# Mutating an antibody Fv against a bacterial DUF1161 protein

The target is a DUF1161 domain-containing protein from bacteria.

Target sequence: MKKFILAVGLLSLAGSALAAGKPCEELKAEIAAKLDAKGVSGYSLEIVDKGAAAGGKIVGKCEGGAKVIVYKK

Starting Fv, with each chain numbered sequentially: VH: QVQLVQSGAEVKKPGSSVKVSCKASGGTSYISEISWVRQAPGQGLEYLGWIISSADVKKYNEKFKGRVTITADKSTSTAYMELSSLRSEDTAVYYCAREDLISTPSSKEKMYWGQGTMVTVSS VL: DVVMTQSPLSLPVTLGQPASISCRSSQSLVNSGGNIYLYWFQQRPGQSPRRLIYKGSNRDSGVPDRFSGSGSGTDFTLKISRVEAEDVGVYYCMQGIQVPDTFGQGTKLEIK

Predicted structure:
Amino acid sequence: MKKFILAVGLLSLAGSALAAGKPCEELKAEIAAKLDAKGVSGYSLEIVDKGAAAGGKIVGKCEGGAKVIVYKK
Amino acid sequence: QVQLVQSGAEVKKPGSSVKVSCKASGGTSYISEISWVRQAPGQGLEYLGWIISSADVKKYNEKFKGRVTITADKSTSTAYMELSSLRSEDTAVYYCAREDLISTPSSKEKMYWGQGTMVTVSS
Amino acid sequence: DVVMTQSPLSLPVTLGQPASISCRSSQSLVNSGGNIYLYWFQQRPGQSPRRLIYKGSNRDSGVPDRFSGSGSGTDFTLKISRVEAEDVGVYYCMQGIQVPDTFGQGTKLEIK
Repeated sequence: MKKFILAVGLLSLAGSALAAGKPCEELKAEIAAKLDAKGVSGYSLEIVDKGAAAGGKIVGKCEGGAKVIVYKK
Repeated sequence: QVQLVQSGAEVKKPGSSVKVSCKASGGTSYISEISWVRQAPGQGLEYLGWIISSADVKKYNEKFKGRVTITADKSTSTAYMELSSLRSEDTAVYYCAREDLISTPSSKEKMYWGQGTMVTVSS
Repeated sequence: DVVMTQSPLSLPVTLGQPASISCRSSQSLVNSGGNIYLYWFQQRPGQSPRRLIYKGSNRDSGVPDRFSGSGSGTDFTLKISRVEAEDVGVYYCMQGIQVPDTFGQGTKLEIK
């Protein structure tokens, strides 16, 4: 039990770090920077839990897929 | 990982139109920009325009005054560039390029290019 | 449109020696947030362009560390610390701050 939990914990930490993905605020800033550089305005970007999006378009996935970034114009 | 494959070379008469395809294979992203760039023989690079289809946004180089139409078909992962009212000075290699954001913080940016499509406009 | 001016337009270099390419823009390529919208591309003979540097100084994935970009405002430089045979080609700077994106005239790098 302890040995298995420790091995699972270490694997989970290593797996989490490798599969964590980009922080949502960092990804949102990168998307905003790309859109701004192209002269795109009059939009919003919102970070929401996966599956909680209502309207708009999903334009990014972050924090290992737990959250998405929604674009609305 | 991502490959961009363009349609084959075309020979066109002045006044006609050409439509070049750019199909992506491998990896996907929720946001990507597809740009179109051309290069006349012996000359430098020139932007035609770009599309971010996931955001329903496109912009054109106004130099082309509505002769360029850029579209994308998500179901086939294919972008298109159509150039109308062709002139001899439109003879060039036409490239598509794609830039993606990915969700991992350790990923470096990468830009992918198609192989180019030679369009020759002659009488 | 933002005008991008490269120098030199022709750059013969001895194999193993450094090379430096200058790029100047007609207006600042730095936005109000401090982000630099200057990019460098390489085009080897008969090949598609390849991005080397994004946002002034960041190397694209797979670009050797002998390539470095520097500069700010309107003056930018691409450096190759030791030129190799595979570096032969034309180098372009590009601005991405204002639509349409515009390229410099190109610098043809050759081994002399």

Every structure and every effect on binding described here comes from computation, and none from measurement.

## Round 1: heavy I102W

Heavy I102W is predicted to be neutral. The isoleucine, in CDR-H3, only grazes target L27, whereas tryptophan rests against that helix residue and also reaches target K22. The larger ring adds contact without an evident gain, so the starting sequence remains the working design.

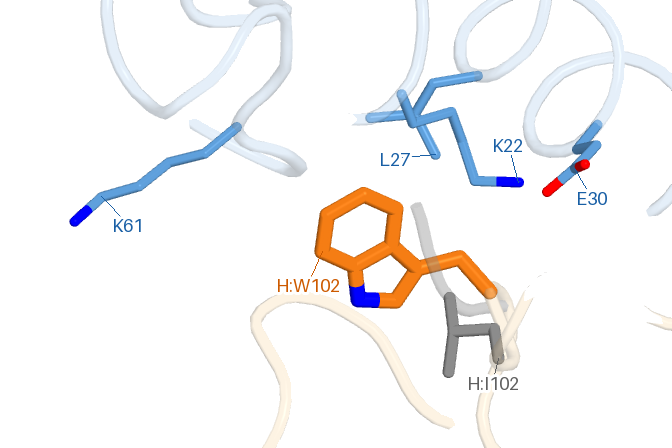
Heavy I102W, with the old side chain in gray, the new one in orange and target K22, L27, E30 and K61 in blue. Dashes in these pictures mark polar contacts in a single prediction; some don't hold up in repeat predictions, and the text doesn't count them.

## Round 2: heavy K59M

With heavy K59M, predicted binding is reduced. This CDR-H2 lysine lies at the edge of target K38 and G39. Methionine cannot be placed with confidence, so its contacts offer no explanation, although a polar tip may suit the backbone exposed where the target helix ends. The lysine stays.

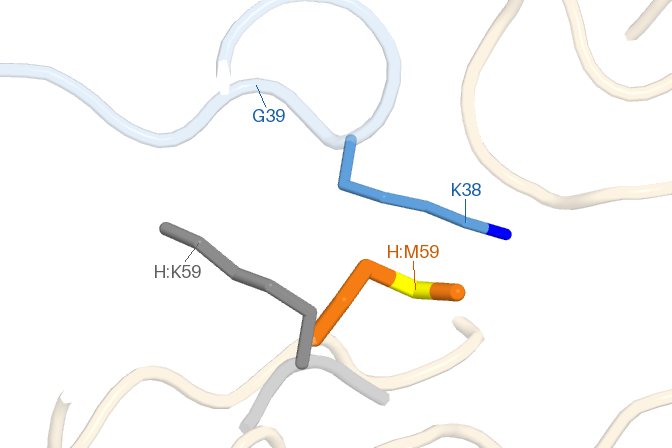
Heavy K59M beside target K38 and G39.

## Round 3: heavy I31W

Heavy I31W leaves predicted binding unchanged. In CDR-H1, isoleucine meets target V59, and tryptophan extends that contact to target I31, K34 and L35. Elsewhere, heavy W50 gains target V40, heavy V57 gains target Y71, and heavy K59 hydrogen bonds to the backbone of target G39. The richer contacts do not explain the flat result, and the mutation is set aside.

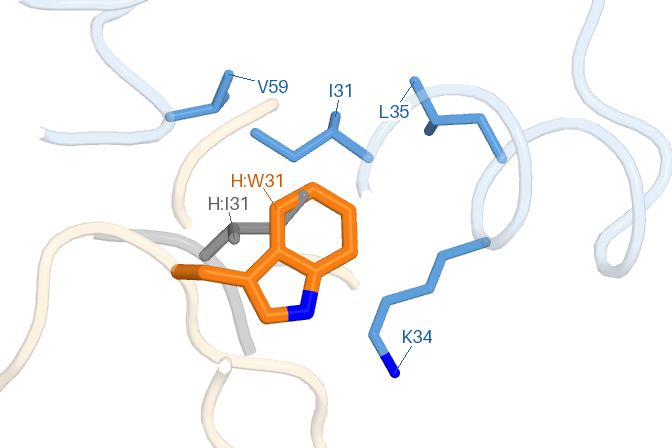
Heavy I31W with target I31, K34, L35 and V59.

## Round 4: heavy V57E

Heavy V57E is predicted to be beneficial. Valine at this CDR-H2 position contacts target V40. Glutamate keeps that contact, lies against target Y71, hydrogen bonds to it, and forms a salt bridge with target K73. Heavy W50 and K59 also settle against target V40 and G39, respectively.

A longer side chain with a polar end plausibly suits this site, where a hydrophobic valine sits beside hydroxyl and amino groups. Heavy V57E enters the working design.

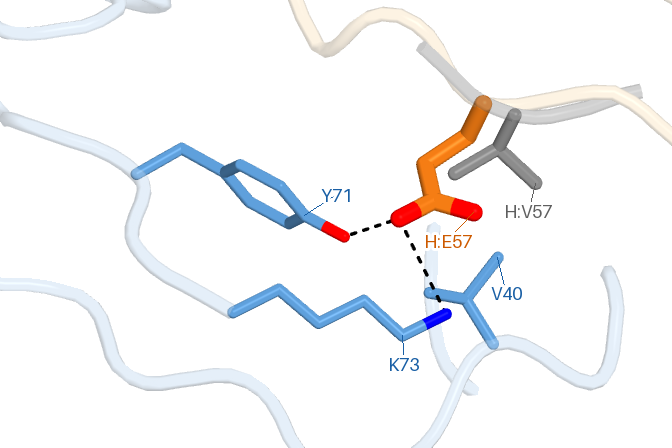
Heavy V57E among target V40, Y71 and K73.

## Round 5: heavy I31V/light Y37I

Predicted binding is reduced by heavy I31V/light Y37I. Heavy I31 here brushes target I31 and V59, and valine sits against the latter. In CDR-L1, isoleucine meets target A37 just as tyrosine does.

The clearer losses are elsewhere: heavy Y30 leaves target I58 and V59, and heavy D56 loses its salt bridge to target K57. The smaller side chains may support the surrounding interface less well, but neither can be singled out. Both are dropped.

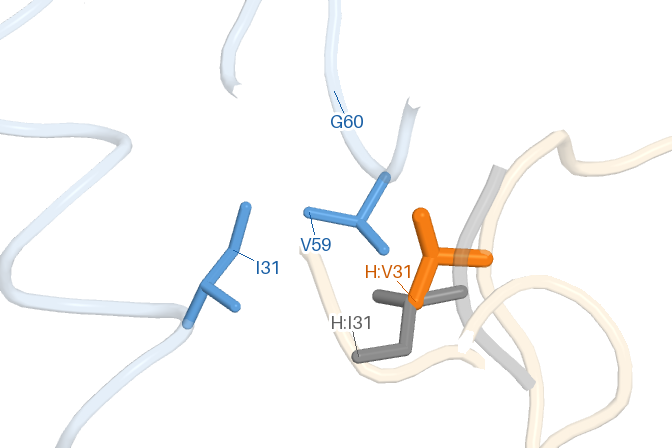
Heavy I31V near target I31, V59 and G60.

## Round 6: heavy A55L/I102P

Heavy A55L/I102P is predicted to be strongly beneficial. In CDR-H2, alanine reaches only target Y71, while leucine also reaches target L35 and K57. In CDR-H3, proline trades isoleucine's close contact with target L27 for glancing ones with target L27, E30 and I31.

Further along that loop, heavy S103 gains a hydrogen bond between its backbone and that of target K61, and heavy P105 meets target C62. Light Y37 adds a hydrogen bond to the backbone of target A33, while heavy D56 and E57 lose their packing against target K57 and Y71, respectively.

Leucine may fill a hydrophobic gap, and proline, whose ring restricts the backbone, may hold CDR-H3 in a useful shape. Their shares cannot be separated, and both are carried forward.

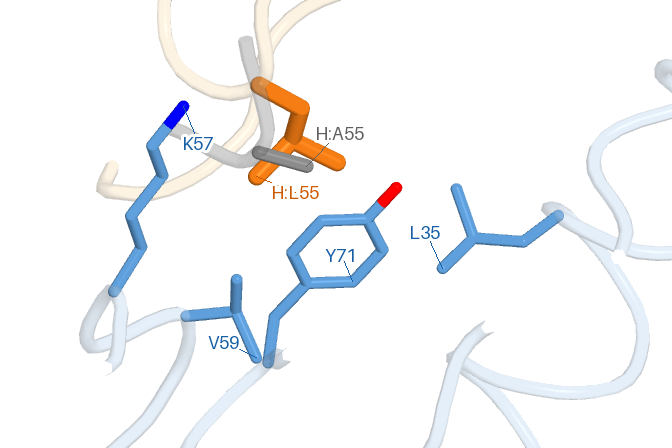
Heavy A55L with target L35, K57, V59 and Y71.

## Round 7: heavy Y30D/W50Q

With heavy Y30D/W50Q, predicted binding is greatly reduced. Heavy Y30, in CDR-H1, lies along the target strand from I58 to K61 and hydrogen bonds to target K61, but aspartate makes no lasting contact. In CDR-H2, tryptophan covers target K38 and V40. Glutamine keeps the former and hydrogen bonds to its backbone, but loses the latter. Removing broad aromatic surfaces is the likely cost, and the working design keeps both rings.

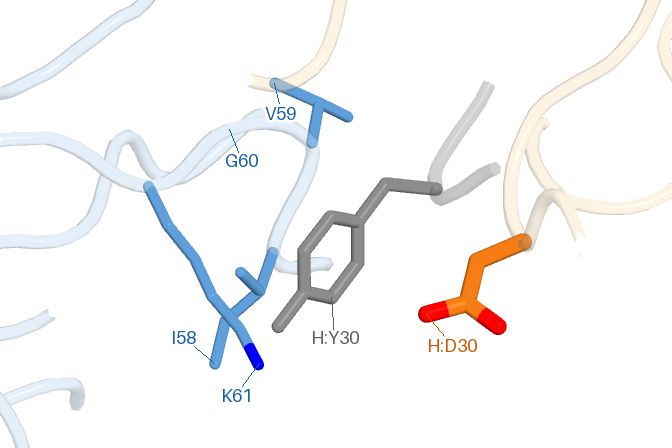
Heavy Y30D beside target I58, V59, G60 and K61.

## Round 8: heavy Y30F/P102L

Heavy Y30F/P102L is predicted to be strongly deleterious. Phenylalanine covers the same strand as tyrosine but lacks the hydroxyl, and the hydrogen bond to target K61 goes. Leucine, like proline, only skims the target, here at L27, I31 and V59. Heavy P105 loses target C62, and light V99 loses target K38.

A CDR-H3 that is less well shaped without proline would fit this result, though the missing hydroxyl could also contribute. Neither mutation is kept.

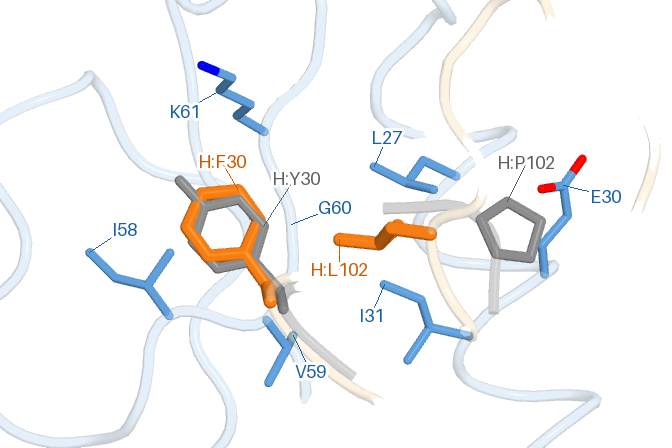
Heavy Y30F/P102L with target L27, E30, I31 and I58 through K61.

## Round 9: heavy E33V

Predicted binding is improved by heavy E33V. The CDR-H1 glutamate lies against target K38 and forms a salt bridge with it, whereas valine hardly reaches it. Heavy P105 gains target L27 and light Y37 gains packing against target A33. Meanwhile, heavy L55 loses target K57, and heavy E109 approaches the like-charged target E30.

These mixed changes give no clear explanation. Burying a charge means stripping away its water, and with light D101 also available to pair with target K38, the glutamate may not repay that cost. Heavy E33V joins the working design.

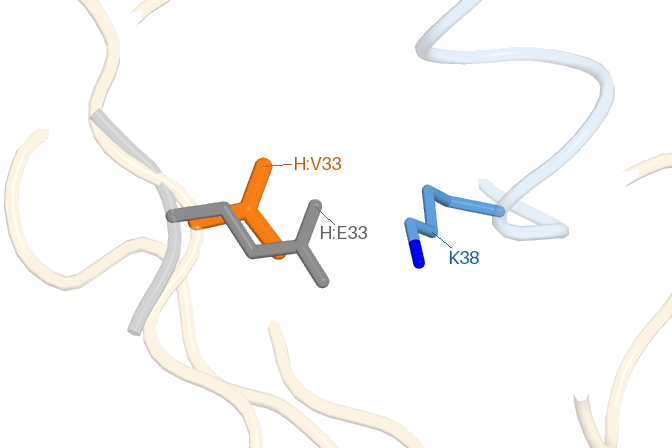
Heavy E33V next to target K38.

## Round 10: heavy S103Q/P105Y

For heavy S103Q/P105Y, both in CDR-H3, predicted binding is sharply reduced. Glutamine preserves serine's backbone hydrogen bond to target K61. Proline nestles among target P23, L27 and C62, while tyrosine instead contacts and hydrogen bonds to target E26. Heavy E109 gains a salt bridge to target K34, and heavy L55 loses target L35. Leaving the proline's nonpolar patch is a plausible cause, although glutamine is not tested alone. The pair is discarded.

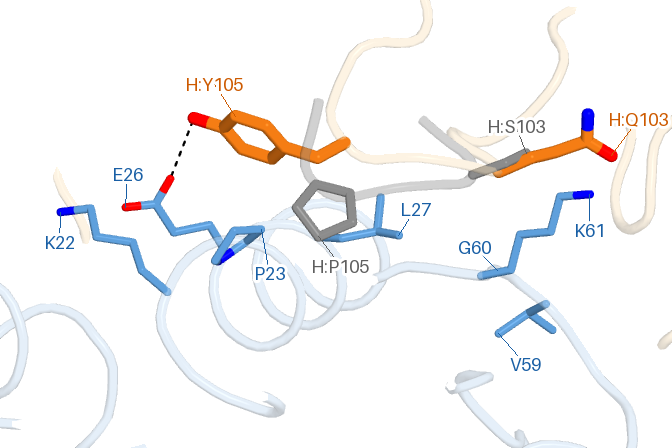
Heavy S103Q/P105Y with target K22, P23, E26, L27, V59, G60 and K61.

## Round 11: heavy E57Q

Heavy E57Q is predicted to be neutral. Glutamine lies against target V40 and K73 as glutamate does, but without the hydrogen bond to target Y71 or the salt bridge to target K73. This refines round 4: the advantage over valine probably owes more to length and polarity than to charge. The working design retains glutamate.

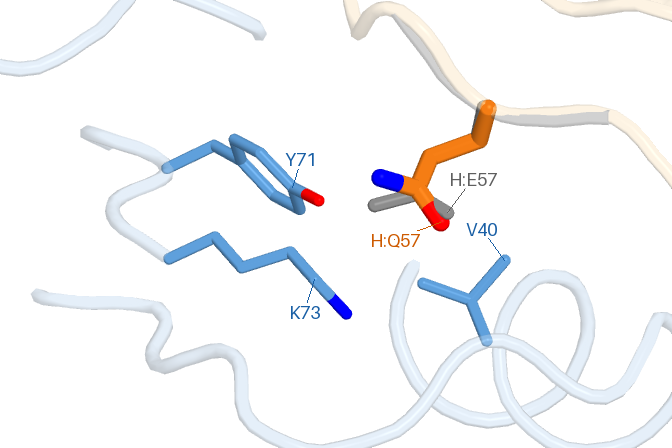
Heavy E57Q among target V40, Y71 and K73.

## Round 12: heavy Y30I/light K55Y

The pair heavy Y30I/light K55Y is predicted to be deleterious. Where heavy Y30 spans target I58, V59 and G60, isoleucine holds only the valine. Light K55, in CDR-L2, forms a salt bridge with target E30, while its replacement merely brushes target K34.

Heavy L55 and P105 lose target L35 and L27, respectively. New salt bridges from heavy E99 to target K38 and from heavy E109 to target K34 apparently do not compensate. Either the reduced strand coverage or the lost charge pair could be responsible, and neither mutation is adopted.

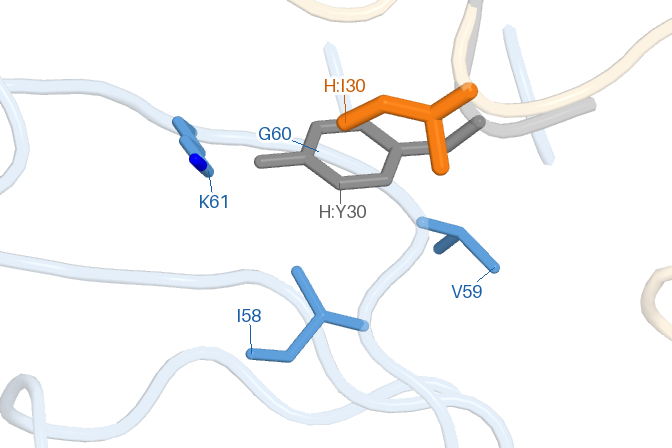
Heavy Y30I beside target I58, V59, G60 and K61.

## Round 13: heavy W50Q/P105H

Heavy W50Q/P105H reduces predicted binding. Glutamine preserves tryptophan's contact with target K38 and the hydrogen bond to its backbone, but again misses target V40. Histidine gives up proline's place among target P23, L27 and C62 for a faint contact with target K61. Both mutations remove nonpolar contact, so either may account for the loss, and both are left out.

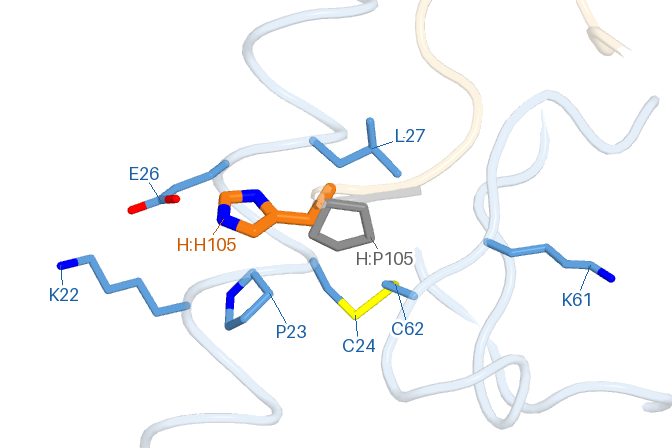
Heavy P105H with target K22, P23, C24, E26, L27, K61 and C62.

## Round 14: heavy S35D

Predicted binding is unchanged by heavy S35D. The CDR-H1 serine scarcely reaches target K38, while aspartate forms a salt bridge with it. Heavy E99 also pairs with that lysine, and heavy V33 closes against it. Together with round 9, this suggests that extra acids around target K38 bring little net benefit. Serine remains.

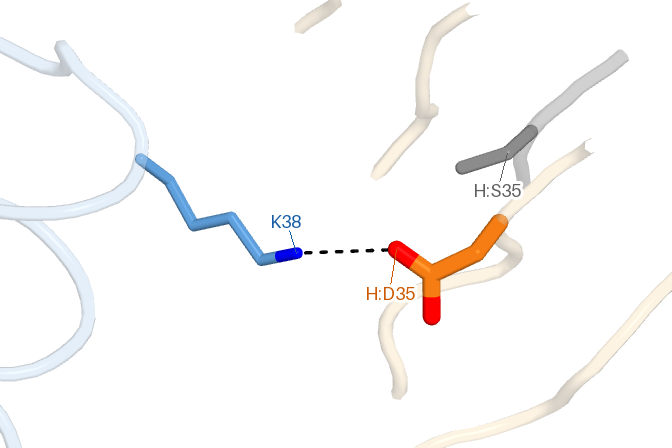
Heavy S35D next to target K38.

## Round 15: light Q98Y

Light Q98Y is predicted to be neutral. Glutamine in CDR-L3 makes marginal contact with target A37, and tyrosine finds no consistent partner. The position seems to lie at the rim of the interface, where an aromatic ring has little to cover. The working design stays as it is.

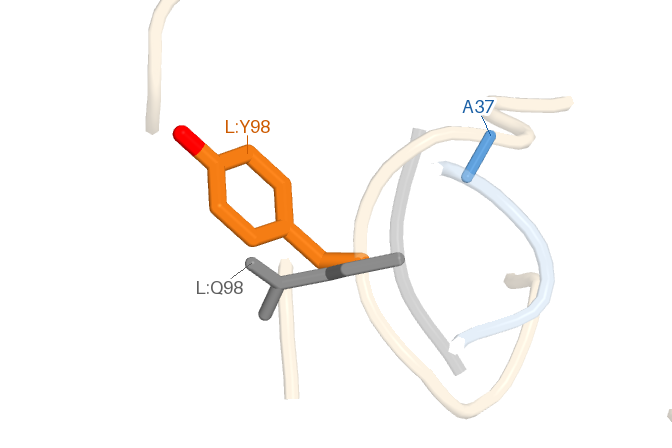
Light Q98Y with target A37.

## Round 16: heavy P102T/light P100M

Heavy P102T/light P100M is predicted to be strongly deleterious. Heavy P102 now rests against target L27 and E30, whereas threonine meets target I31. In CDR-L3, neither light P100 nor methionine holds a steady contact.

The binding pose shifts. Heavy W50 and S54 lose hydrogen bonds to target K38 and K57, respectively, and heavy K59 loses its packing against target G39, while heavy L101 and E109 gain polar contacts with target K34. Either proline could be maintaining a loop shape that the wider interface depends on, and both are retained.

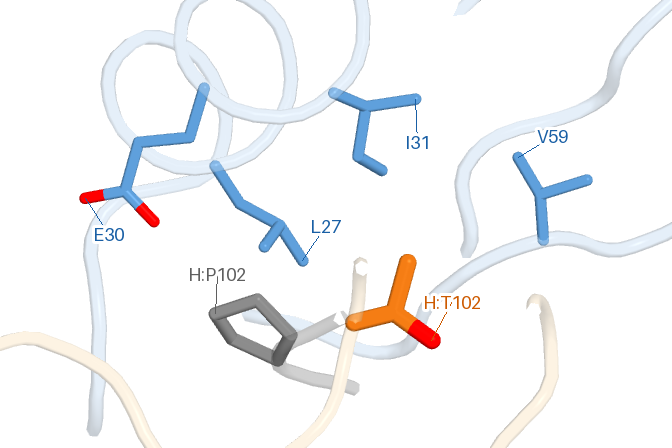
Heavy P102T near target L27, E30, I31 and V59.

## Round 17: heavy T104L

With heavy T104L, predicted binding is reduced. Threonine and leucine at this CDR-H3 position both lie against target K61, and heavy V33 gains contact with target K38, so the contacts do not explain the loss. A bulkier, wholly nonpolar side chain may be less at home beside the charged target K61. Threonine stays.

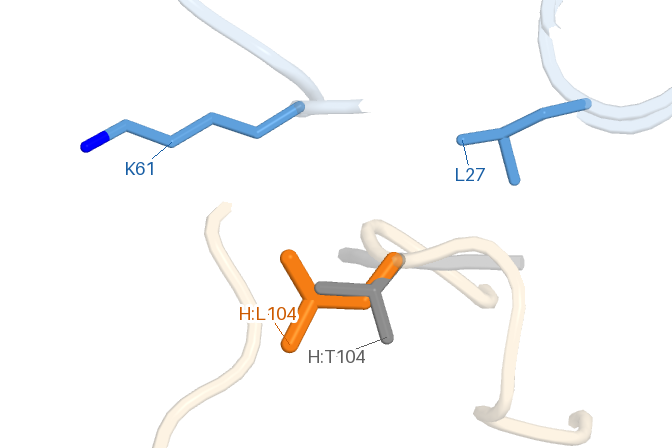
Heavy T104L with target L27 and K61.

## Round 18: heavy T104S

Heavy T104S leaves predicted binding unchanged. Serine lacks threonine's methyl group and exchanges close contact with target K61 for weak contact with target L27 and K61. Read alongside leucine, this suggests that small size or a hydroxyl matters more here than tight packing. The mutation is not carried forward.

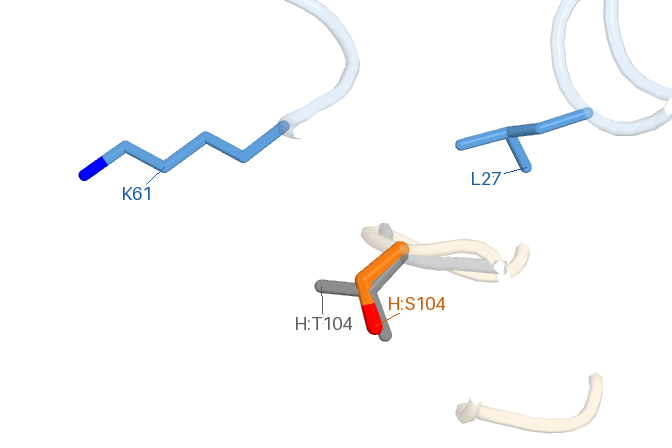
Heavy T104S with target L27 and K61.

## The resulting design

The best design of the series carries heavy E33V/A55L/V57E/I102P, from rounds 4, 6 and 9, with the light chain unaltered. Its predicted binding is greatly improved over the start, and its interface is modelled with confidence.

Final Fv: VH: QVQLVQSGAEVKKPGSSVKVSCKASGGTSYISVISWVRQAPGQGLEYLGWIISSLDEKKYNEKFKGRVTITADKSTSTAYMELSSLRSEDTAVYYCAREDLPSTPSSKEKMYWGQGTMVTVSS VL: DVVMTQSPLSLPVTLGQPASISCRSSQSLVNSGGNIYLYWFQQRPGQSPRRLIYKGSNRDSGVPDRFSGSGSGTDFTLKISRVEAEDVGVYYCMQGIQVPDTFGQGTKLEIK

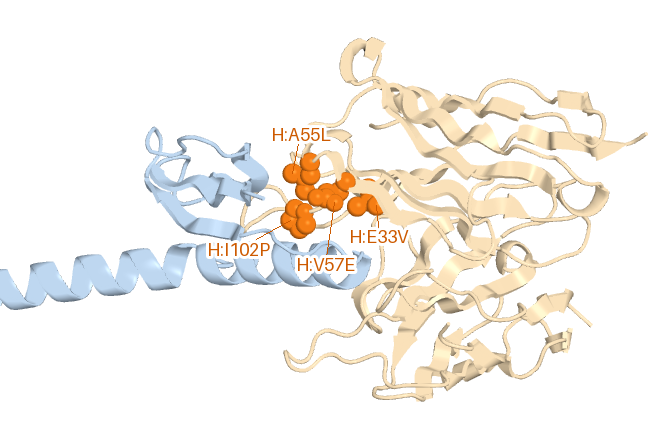
The whole final complex, with the target in pale blue, the binder in pale orange and the side chains of heavy E33V/A55L/V57E/I102P as orange spheres.

## What this target wants from a binder

The predictions favor broad aromatic side chains at two sites: heavy Y30 along target I58 to G60, and heavy W50 over target K38 and V40. They also favor a CDR-H3 with heavy P102 against the target helix, heavy S103 bonded backbone to backbone with target K61, a small hydroxyl-bearing residue at heavy 104, and heavy P105 among target P23, L27 and C62. Hydrophobic heavy L55 links target L35 and Y71. Apart from heavy 104, these positions change only in pairs, so their individual importance is inferred.

At heavy 57, a long polar side chain reaching target V40 and K73 is favored, with glutamate and glutamine about equal. The modelled interface also pairs charges, with heavy D56 at target K57, heavy E99 at target K34, light D101 at target K38 and light K55 at target E30, while light Y37 covers target A33 and A37. More salt bridges are not necessarily better: valine is preferred to glutamate at heavy 33, and aspartate at heavy 35 brings no predicted gain.

Tryptophan in place of isoleucine at heavy 31 or 102, or tyrosine at light 98, likewise offers no expected advantage. The predictions argue against shrinking the interface aromatics, replacing the CDR-H3 prolines, or putting methionine at heavy 59 or leucine at heavy 104.